Engineer: The target is actin-related protein 2/3 complex subunit 5, and the sequence used may be just one domain of it.
Target sequence: MAKNTSSNAFRKIDVDQYNEDNFREDDGVESAAAGPDESEITTLLTQGKSVEALLSALQNAPLRCKNQNVKDHALNITLRVLLSIKSTQMDQAIDTLDQNDLIDVLMKYIYRGFEIPSEGSSGHLLQWHEKAFAKGGVGCIVRVLSDTNRA
Starting binder sequence: DNDDDEEEFEIEIPIAALARRAGKNSTATTIIRTARQLLEEVKSSKDEERREALLEYIRHLLRAVIIELEQQ

This is the structural model for those sequences.
Amino acid sequence: MAKNTSSNAFRKIDVDQYNEDNFREDDGVESAAAGPDESEITTLLTQGKSVEALLSALQNAPLRCKNQNVKDHALNITLRVLLSIKSTQMDQAIDTLDQNDLIDVLMKYIYRGFEIPSEGSSGHLLQWHEKAFAKGGVGCIVRVLSDTNRA
Amino acid sequence: DNDDDEEEFEIEIPIAALARRAGKNSTATTIIRTARQLLEEVKSSKDEERREALLEYIRHLLRAVIIELEQQ
């Protein structure tokens, strides 16, 4: 009987990137798929799990997607999550995102939020920027501005 | 396209005016300090593409500060 590792072809398929997690499992930033699952995000928000919702939204950000409708939908969802998180929870969220290497992704969405000013959102986004910048510094901004995979 | 020096000078002038308007608004004051740090990066960078991108980012930051201060 062949061992489960005997089939080189079978084993090779198992080790290739068969899902869409490319660089690092913790990064999760290279989703080529449809962006955040709105049903999952809504469920998390209803349960009061706003930090988890933000983590999920950023891990599934469609940064490499070429379909602008998908990107705009993800942008809308992600900005709503950002605006739903109270200032008192932002430090916890920032620490969680930093541990998952998502500060650059967060900053991409903050920048998009500044491009689309809306009444009452600027102060909240500026607080997010303050905390993200404290983690990522000037280097984060330079990376966000030079990366062609935009939010 | 004007000289890069003129753009840096123009941005720094609005930064000082905005700092006076920010007064006690701690978030606006912090973001203005960040803009000053970014402006120093502009001045030290020899990469023109990077300088232009940083200047555009600074403009977005200052616009957000202006909007915040007008809503206060």
């Amino acid at each position: 009987m062949a061992k489960n590792t005997s089939s080189n072809a079978f084993r090779k398929i198992d080790v290739d990137q068969y899902n869409e997690d490319n660089f690092r499992e913790d990064d999760g930033v290279e989703s080529a798929a449809a962006g955040p699952d709105e049903s999952e995000i809504t469920t998390l928000l209803t349960q009061g799990k706003s930090v988890e919702a933000l983590l999920s939204a950023l891990q599934n950000a469609p940064l490499r997607c070429k379909n602008q409708n998908v990107k705009d939908h993800a942008l809308n969802i992600t900005l709503r999550v950002l605006l739903s998180i109270k200032s008192t929870q932002m430090d916890q969220a920032i620490d969680t995102l930093d541990q998952n290497d998502l500060i650059d992704v967060l900053m991409k969405y903050i920048y998009r939020g500044f491009e689309i000013p809306s009444e009452g959102s600027s102060g909240h986004l500026l607080q997010w920027h303050e905390k993200a910048f404290a983690k990522g510094g000037v280097g984060c901004i330079v990376r966000v501005l030079s990366d062609t995979n935009r939010a | 396209d004007n000289d890069d020096d003129e753009e840096e000078f123009e941005i720094e002038i609005p930064i000082a005016a905005l700092a006076r308007r920010a007064g006690k608004n701690s978030t606006a004051t912090t973001i203005i300090r960040t803009a000053r740090q970014l402006l120093e990066e502009v001045k030290s960078s020899k990469d023109e593409e990077r300088r232009e991108a940083l200047l555009e980012y600074i403009r977005h930051l200052l616009r957000a500060v202006i909007i915040e201060l007008e809503q206060q």
Every structure and binding effect discussed here comes from calculation; none has been measured. The starting design is the first incumbent. Trial 1 is T34F, on the binder's second helix, where Thr34 rests against the target's Phe133. Hey, T34F: good idea or bad idea for binding?

Analyst: Bad idea, by the predictions; binding is expected to drop, and the starting design remains the incumbent. The model finds no placement of the Phe34 variant that it trusts, so any new contacts are unknown. A likely reason is size: phenylalanine is much bulkier than threonine, and the space beside Phe133 may not admit it.

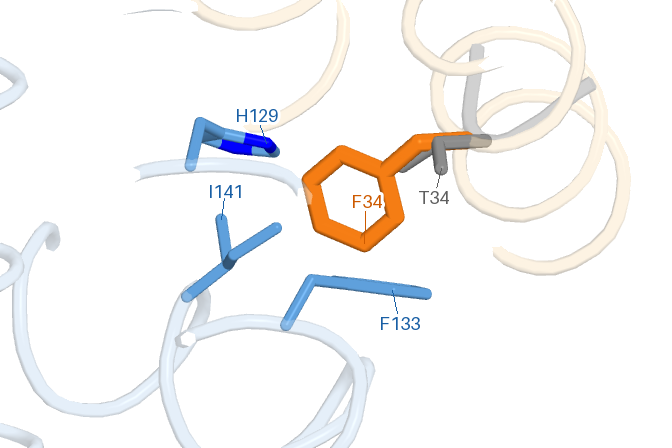
T34F laid onto the earlier design's pose, with the old side chain gray, the new one orange, and the target's His129, Phe133 and Ile141 blue. These views use one predicted model apiece and draw its polar contacts as dashes; some don't hold up in repeat predictions, and the text doesn't count them.

Engineer: Trial 2 is Y57W, on the binder's third helix. Tyr57 touches the target's Tyr111, Ile141 and Leu145, and hydrogen-bonds to its His129. Would you expect Y57W to help this binder engage the target?

Analyst: No, it is predicted to hinder engagement, so the incumbent stays. The variant's pose can't be modelled with confidence, which leaves the contacts of Trp57 unknown. Tryptophan is still aromatic, but it is larger and lacks tyrosine's hydroxyl group. Either difference could plausibly cost binding here.

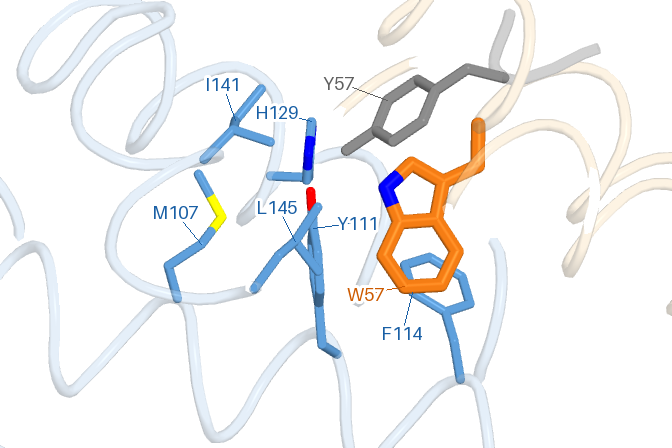
Y57W, with the old side chain gray, the new one orange, and the target's Met107, Tyr111, Phe114, His129, Ile141 and Leu145 blue.

Engineer: Trial 3 is A53D, also on the third helix. Ala53 is a small side chain lying against the target's Leu145. Describe the predicted binding consequence of A53D.

Analyst: Improvement, and a large one. The A53D design becomes the new incumbent, and Asp53 is carried forward. Yet the listed contact is the same as before: Asp53 still lies against Leu145. An acidic group gains nothing obvious from a greasy leucine, so the contacts don't explain the predicted gain.

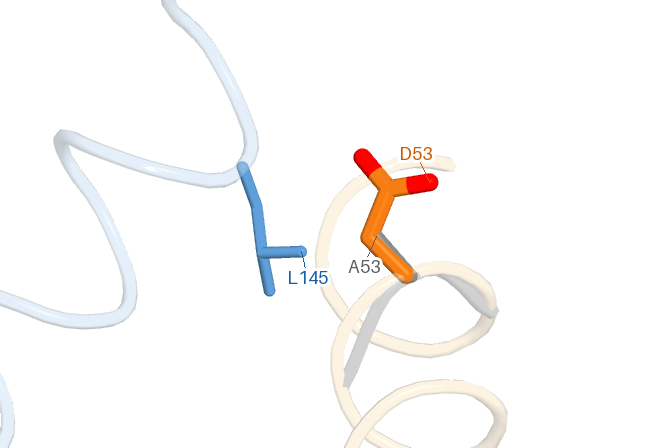
A53D with the old binder laid onto the new pose, showing the target's Leu145.

Engineer: Trial 4 is A64G, further along the third helix. Ala64 sits against the target's Phe114 and Leu126. Is the A64G variant predicted to be a weaker or stronger partner for the target?

Analyst: Weaker, it appears, and by a wide margin. The incumbent keeps Ala64. No trustworthy pose emerges for the glycine variant, so its contacts can't be read. The change removes only a methyl group, but that methyl is the whole side chain facing Phe114 and Leu126. Glycine also tends to loosen a helix, which may add to the loss.

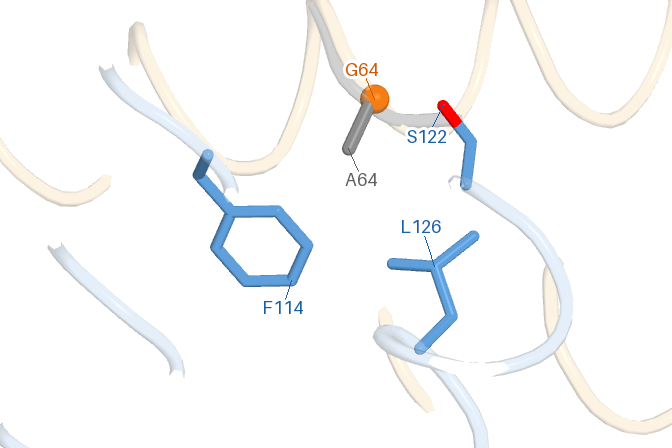
A64G laid onto the earlier design's pose, with the target's Phe114, Ser122 and Leu126.

Engineer: Trial 5 is L61Q, one helical turn before Ala64. Leu61 touches the target's Phe114 and His129. Is the L61Q variant predicted to be a stronger binder than the incumbent?

Analyst: No, weaker, and far weaker. The change is dropped. The model can't place this variant reliably, so Gln61 has no dependable contacts to describe. Glutamine is close to leucine in size but polar, so the probable cost is a water-loving group where a greasy one had met Phe114.

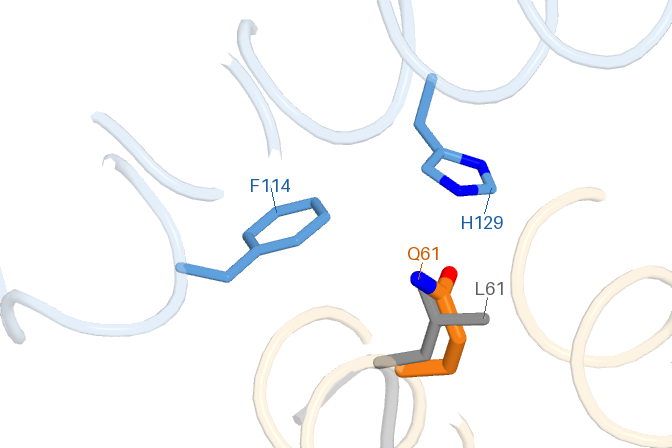
L61Q laid onto the earlier design's pose, with the target's Phe114 and His129.

Engineer: Trial 6 returns to the third helix's Ala64, which still touches the target's Phe114 and Leu126, this time with A64M. Hey, A64M: good idea or bad idea for binding?

Analyst: Bad idea, according to the model; binding is predicted to drop sharply, and the incumbent is unchanged. Once more the predicted pose is too uncertain to give contacts. Methionine is greasy, as the neighbours are, so polarity isn't the likely problem. Its length is the better suspect: the spot seems to suit a side chain as small as alanine.

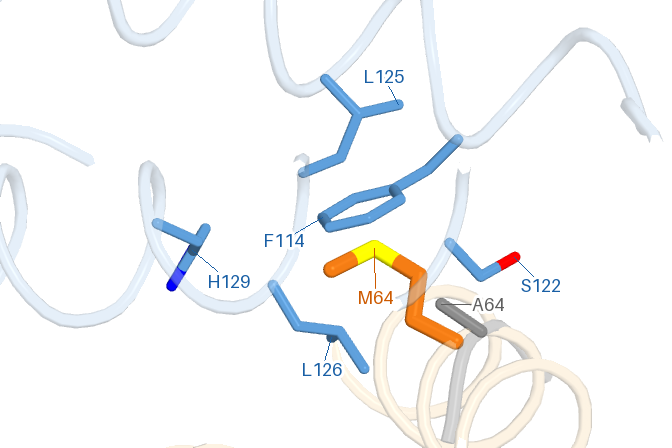
A64M laid onto the earlier design's pose, with the target's Phe114, Ser122, Leu125, Leu126 and His129.

Engineer: Trial 7 is L38F, on the second helix. Leu38 nestles against the target's Val138 and Ile141. Would you expect L38F to help this binder engage the target?

Analyst: No, the prediction is that it hinders engagement badly. Leu38 stays in the incumbent. The calculation doesn't settle on a believable arrangement for Phe38. Phenylalanine keeps the greasy character but brings a bulky, rigid ring, which may not fit where leucine did.

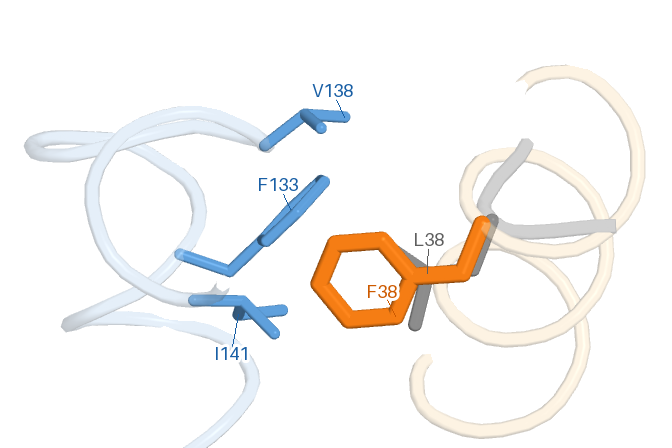
L38F laid onto the earlier design's pose, with the target's Phe133, Val138 and Ile141.

Engineer: Trial 8 is Y57H on the third helix. In the incumbent, Tyr57 touches the target's Tyr111, His129, Ile141 and Leu145, and also hydrogen-bonds to His129. Describe the predicted binding consequence of Y57H.

Analyst: Decline, and a steep one; the change isn't kept. The model offers no reliable pose for His57. Histidine has a ring, but a smaller and more polar one than tyrosine's, and no hydroxyl. It would probably fill less of the space among Tyr111, Ile141 and Leu145.

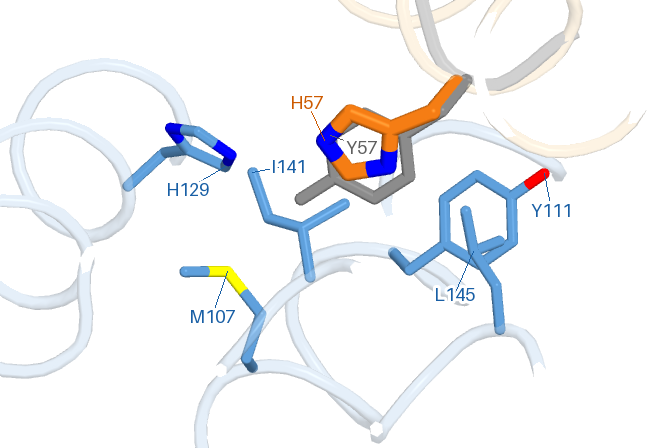
Y57H laid onto the earlier design's pose, with the target's Met107, Tyr111, His129, Ile141 and Leu145.

Engineer: Trial 9 is T34I, back on the second helix, where Thr34 touches the target's Phe133. Is the T34I variant predicted to be a weaker or stronger partner for the target?

Analyst: Apparently neither. Predicted binding is about the same, so the incumbent keeps Thr34. Here the pose is readable: Ile34 touches the target's His129 as well as Phe133. Elsewhere, the binder's Thr27 and Thr30 lose their hydrogen bonds to the target's Glu130. The extra greasy contact and the lost hydrogen bonds may roughly cancel.

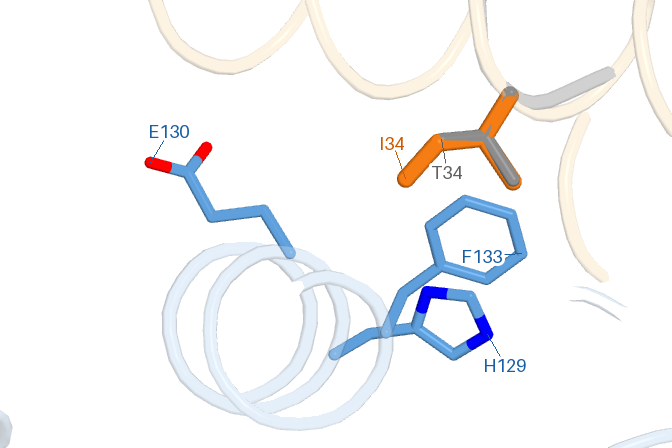
T34I, with the target's His129, Glu130 and Phe133.

Engineer: Trial 10 is D53E, on the third helix. Asp53, carried forward from the A53D trial, lies against the target's Leu145. Is the D53E variant predicted to be a stronger binder than the incumbent?

Analyst: No, much weaker. Asp53 stays. The variant has no dependable modelled pose, so what Glu53 would touch is unknown. Glutamate carries the same negative charge on a slightly longer side chain, so charge alone can't account for aspartate's predicted advantage. Length may matter, though the contacts don't show how.

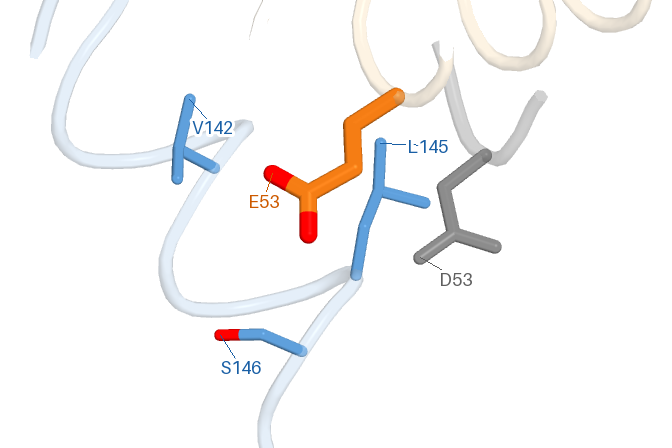
D53E, with the target's Val142, Leu145 and Ser146.

Engineer: Trial 11 is L38M on the second helix, where Leu38 touches the target's Val138 and Ile141. Hey, L38M: good idea or bad idea for binding?

Analyst: Bad idea, the predictions say; binding is expected to fall far below the incumbent's, which keeps Leu38. No credible pose is found for Met38. This one is harder to rationalize, since methionine is also greasy and not very different in size. It is longer and more flexible than leucine, which might matter, but the contacts can't confirm that.

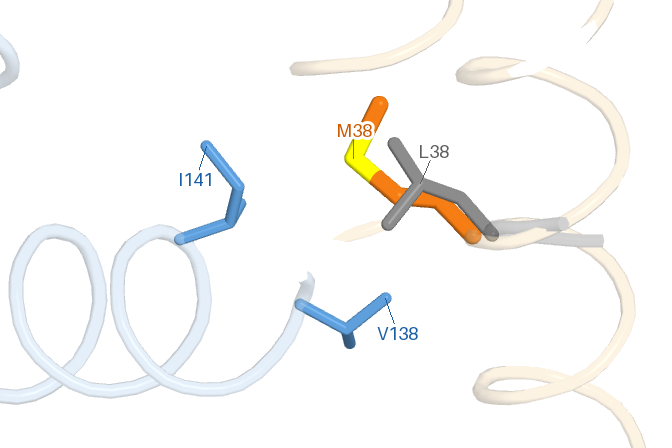
L38M, with the target's Val138 and Ile141.

Engineer: Trial 12 is L38A at the same second-helix position, so the side chain touching the target's Val138 and Ile141 now shrinks. Would you expect L38A to help this binder engage the target?

Analyst: No, it is predicted to hinder engagement severely, and the incumbent stands. This time there is a pose to read, but it differs from the incumbent's: Ala38 meets the target's Leu126 and no longer touches Val138 or Ile141. Alanine is probably too small to fill leucine's place against those two residues.

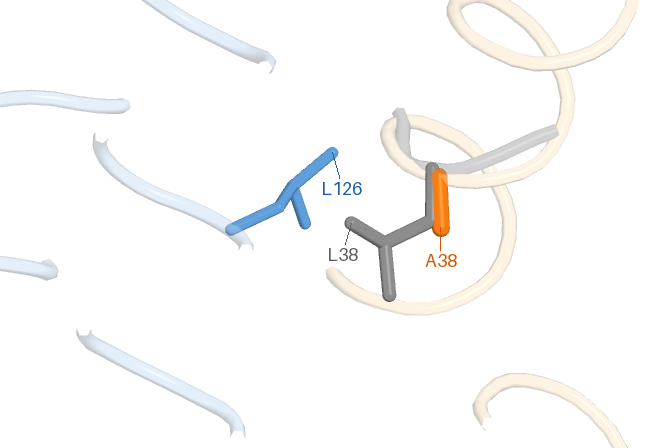
L38A with the old binder laid onto the new pose, showing the target's Leu126.

Engineer: Trial 13 is E41R, one turn further along the second helix. Glu41 touches the target's Val138, and the change reverses its charge. Describe the predicted binding consequence of E41R.

Analyst: None, or close to it. The variant is predicted to bind about as well as the incumbent, which keeps Glu41. Arg41 still touches Val138. Since valine is uncharged, it is reasonable that the sign of the charge opposite it makes little difference.

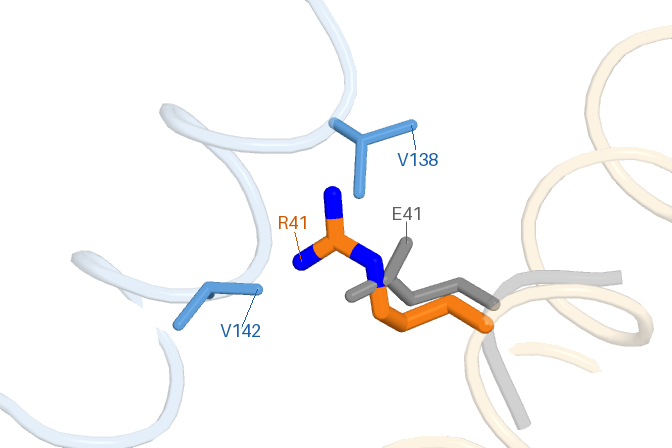
E41R, with the target's Val138 and Val142.

Engineer: Trial 14 is E68T, towards the end of the third helix. Glu68's side chain hydrogen-bonds to the backbone of the target's Gly123, and it also touches Gly123 and Leu126. Is the E68T variant predicted to be a weaker or stronger partner for the target?

Analyst: Stronger, it appears. The predicted gain is clear, and E68T becomes the new incumbent, carrying both Asp53 and Thr68. Thr68 keeps the hydrogen bond to Gly123's backbone and the contact with Gly123, but gives up the one with Leu126. Perhaps a shorter, uncharged side chain suits this spot better, as it keeps the hydrogen bond without placing a charge beside greasy Leu126.

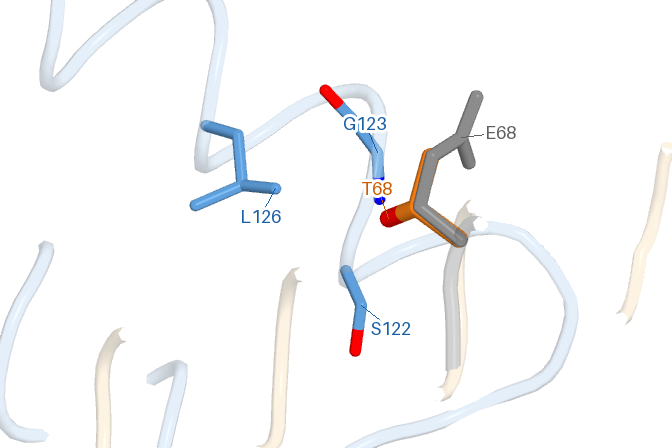
E68T with the old binder laid onto the new pose, showing the target's Ser122, Gly123 and Leu126.

Engineer: Trial 15 is I67R, right next to Thr68 on the third helix. Ile67 touches the target's Ser122. Is the I67R variant predicted to be a stronger binder than the incumbent?

Analyst: No, far weaker, so Ile67 remains. The model can't commit to a pose for the arginine variant. Arginine is longer than isoleucine and positively charged, and either trait could make it a poor substitute for a compact, greasy side chain. One contact with Ser122 isn't enough to say which.

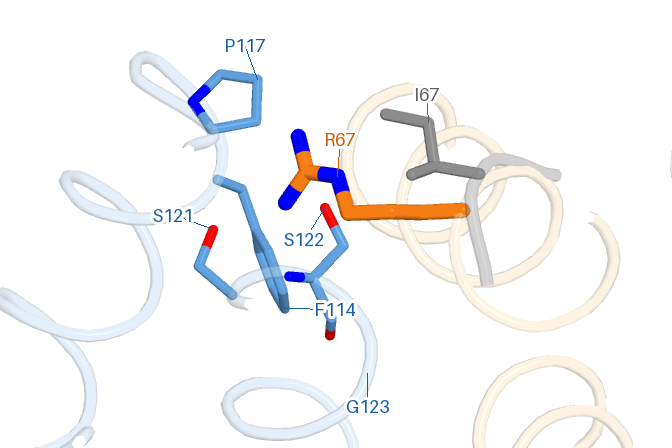
I67R laid onto the earlier design's pose, with the target's Phe114, Pro117, Ser121, Ser122 and Gly123.

Engineer: Trial 16 is Y57A on the third helix, which cuts Tyr57 back to a methyl group. Tyr57 touches the target's Tyr111, His129, Ile141 and Leu145, with a hydrogen bond to His129. Hey, Y57A: good idea or bad idea for binding?

Analyst: Bad idea, in the model's view; a large drop in binding is predicted, and the incumbent keeps Tyr57. The pose is again unreliable. Alanine has neither the ring nor the hydroxyl, so it can't replace the broad contact or the hydrogen bond, and that is probably enough to explain the loss.

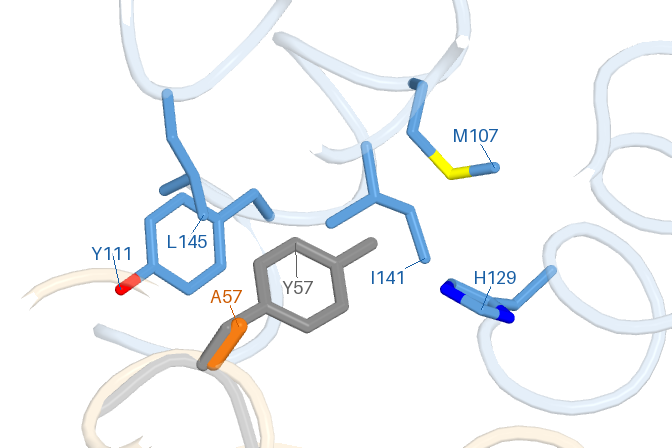
Y57A laid onto the earlier design's pose, with the target's Met107, Tyr111, His129, Ile141 and Leu145.

Engineer: Trial 17 is A64Q, on the third helix, where Ala64 touches the target's Phe114 and Leu126. Would you expect A64Q to help this binder engage the target?

Analyst: No, it is predicted to hinder engagement strongly. Ala64 stays in the incumbent. The variant yields no pose worth interpreting. Glutamine is both longer than alanine and polar, and neither property looks welcome between Phe114 and Leu126.

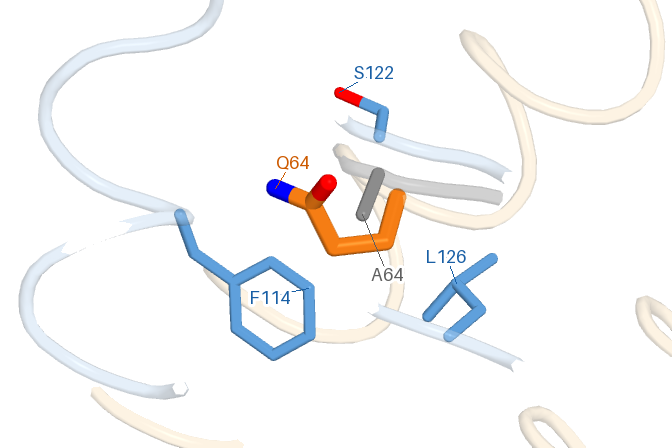
A64Q laid onto the earlier design's pose, with the target's Phe114, Ser122 and Leu126.

Engineer: Trial 18 is L61F, on the third helix. Leu61 touches the target's Phe114 and His129, and the change swaps one greasy side chain for a larger, aromatic one. Describe the predicted binding consequence of L61F.

Analyst: Decline, again a large one, and the incumbent is unchanged. Phe61 has no confidently modelled position. Being greasy evidently isn't sufficient here; the added bulk of the ring is the likeliest obstacle.

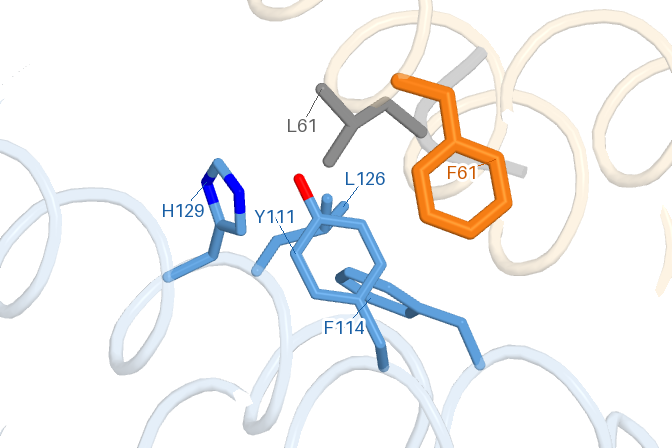
L61F, with the target's Tyr111, Phe114, Leu126 and His129.

Engineer: Which design is best overall, then?

Analyst: The one from the E68T trial. It differs from the start by A53D and E68T, and is predicted to bind far better than the starting design. Its modelled interface is confident.
Final binder sequence: DNDDDEEEFEIEIPIAALARRAGKNSTATTIIRTARQLLEEVKSSKDEERREDLLEYIRHLLRAVIITLEQQ

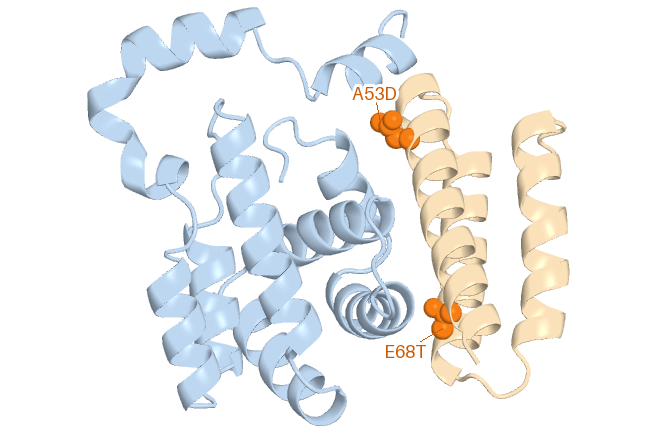
The whole final complex, with the target pale blue, the binder pale orange, and the side chains that differ from the start shown as orange spheres.

Engineer: What does this target want from a binder?

Analyst: The predictions favor two helices presenting mostly greasy side chains of closely matched size. On the third helix, keep tyrosine at 57: tryptophan, histidine and alanine are all predicted to be worse, and all lack its hydroxyl. Keep leucine at 61, since both a polar replacement and a bulkier aromatic one are predicted to fail. Keep alanine at 64, where glycine, methionine and glutamine all lose heavily. Isoleucine at 67 is favored over arginine, the only alternative tried.

On the second helix, leucine at 38 is the firm requirement against the target's Val138 and Ile141; phenylalanine, methionine and alanine are all predicted to be far worse.

Engineer: And where is there room to move?

Analyst: Position 41 tolerates either charge beside Val138. Position 34 accepts threonine or isoleucine, but not phenylalanine. At 68, threonine is favored over glutamate, and a short side chain that can hydrogen-bond to Gly123's backbone looks sufficient. At 53, aspartate is strongly favored over both alanine and glutamate, for reasons the contacts leave open.

What to avoid is extra bulk at 34, 38, 61 and 64, polar replacements at 61 and 64, and trimming at 38, 57 and 64. Other contact positions, such as Ile31 and Leu54, were never varied, so their importance remains untested even in prediction.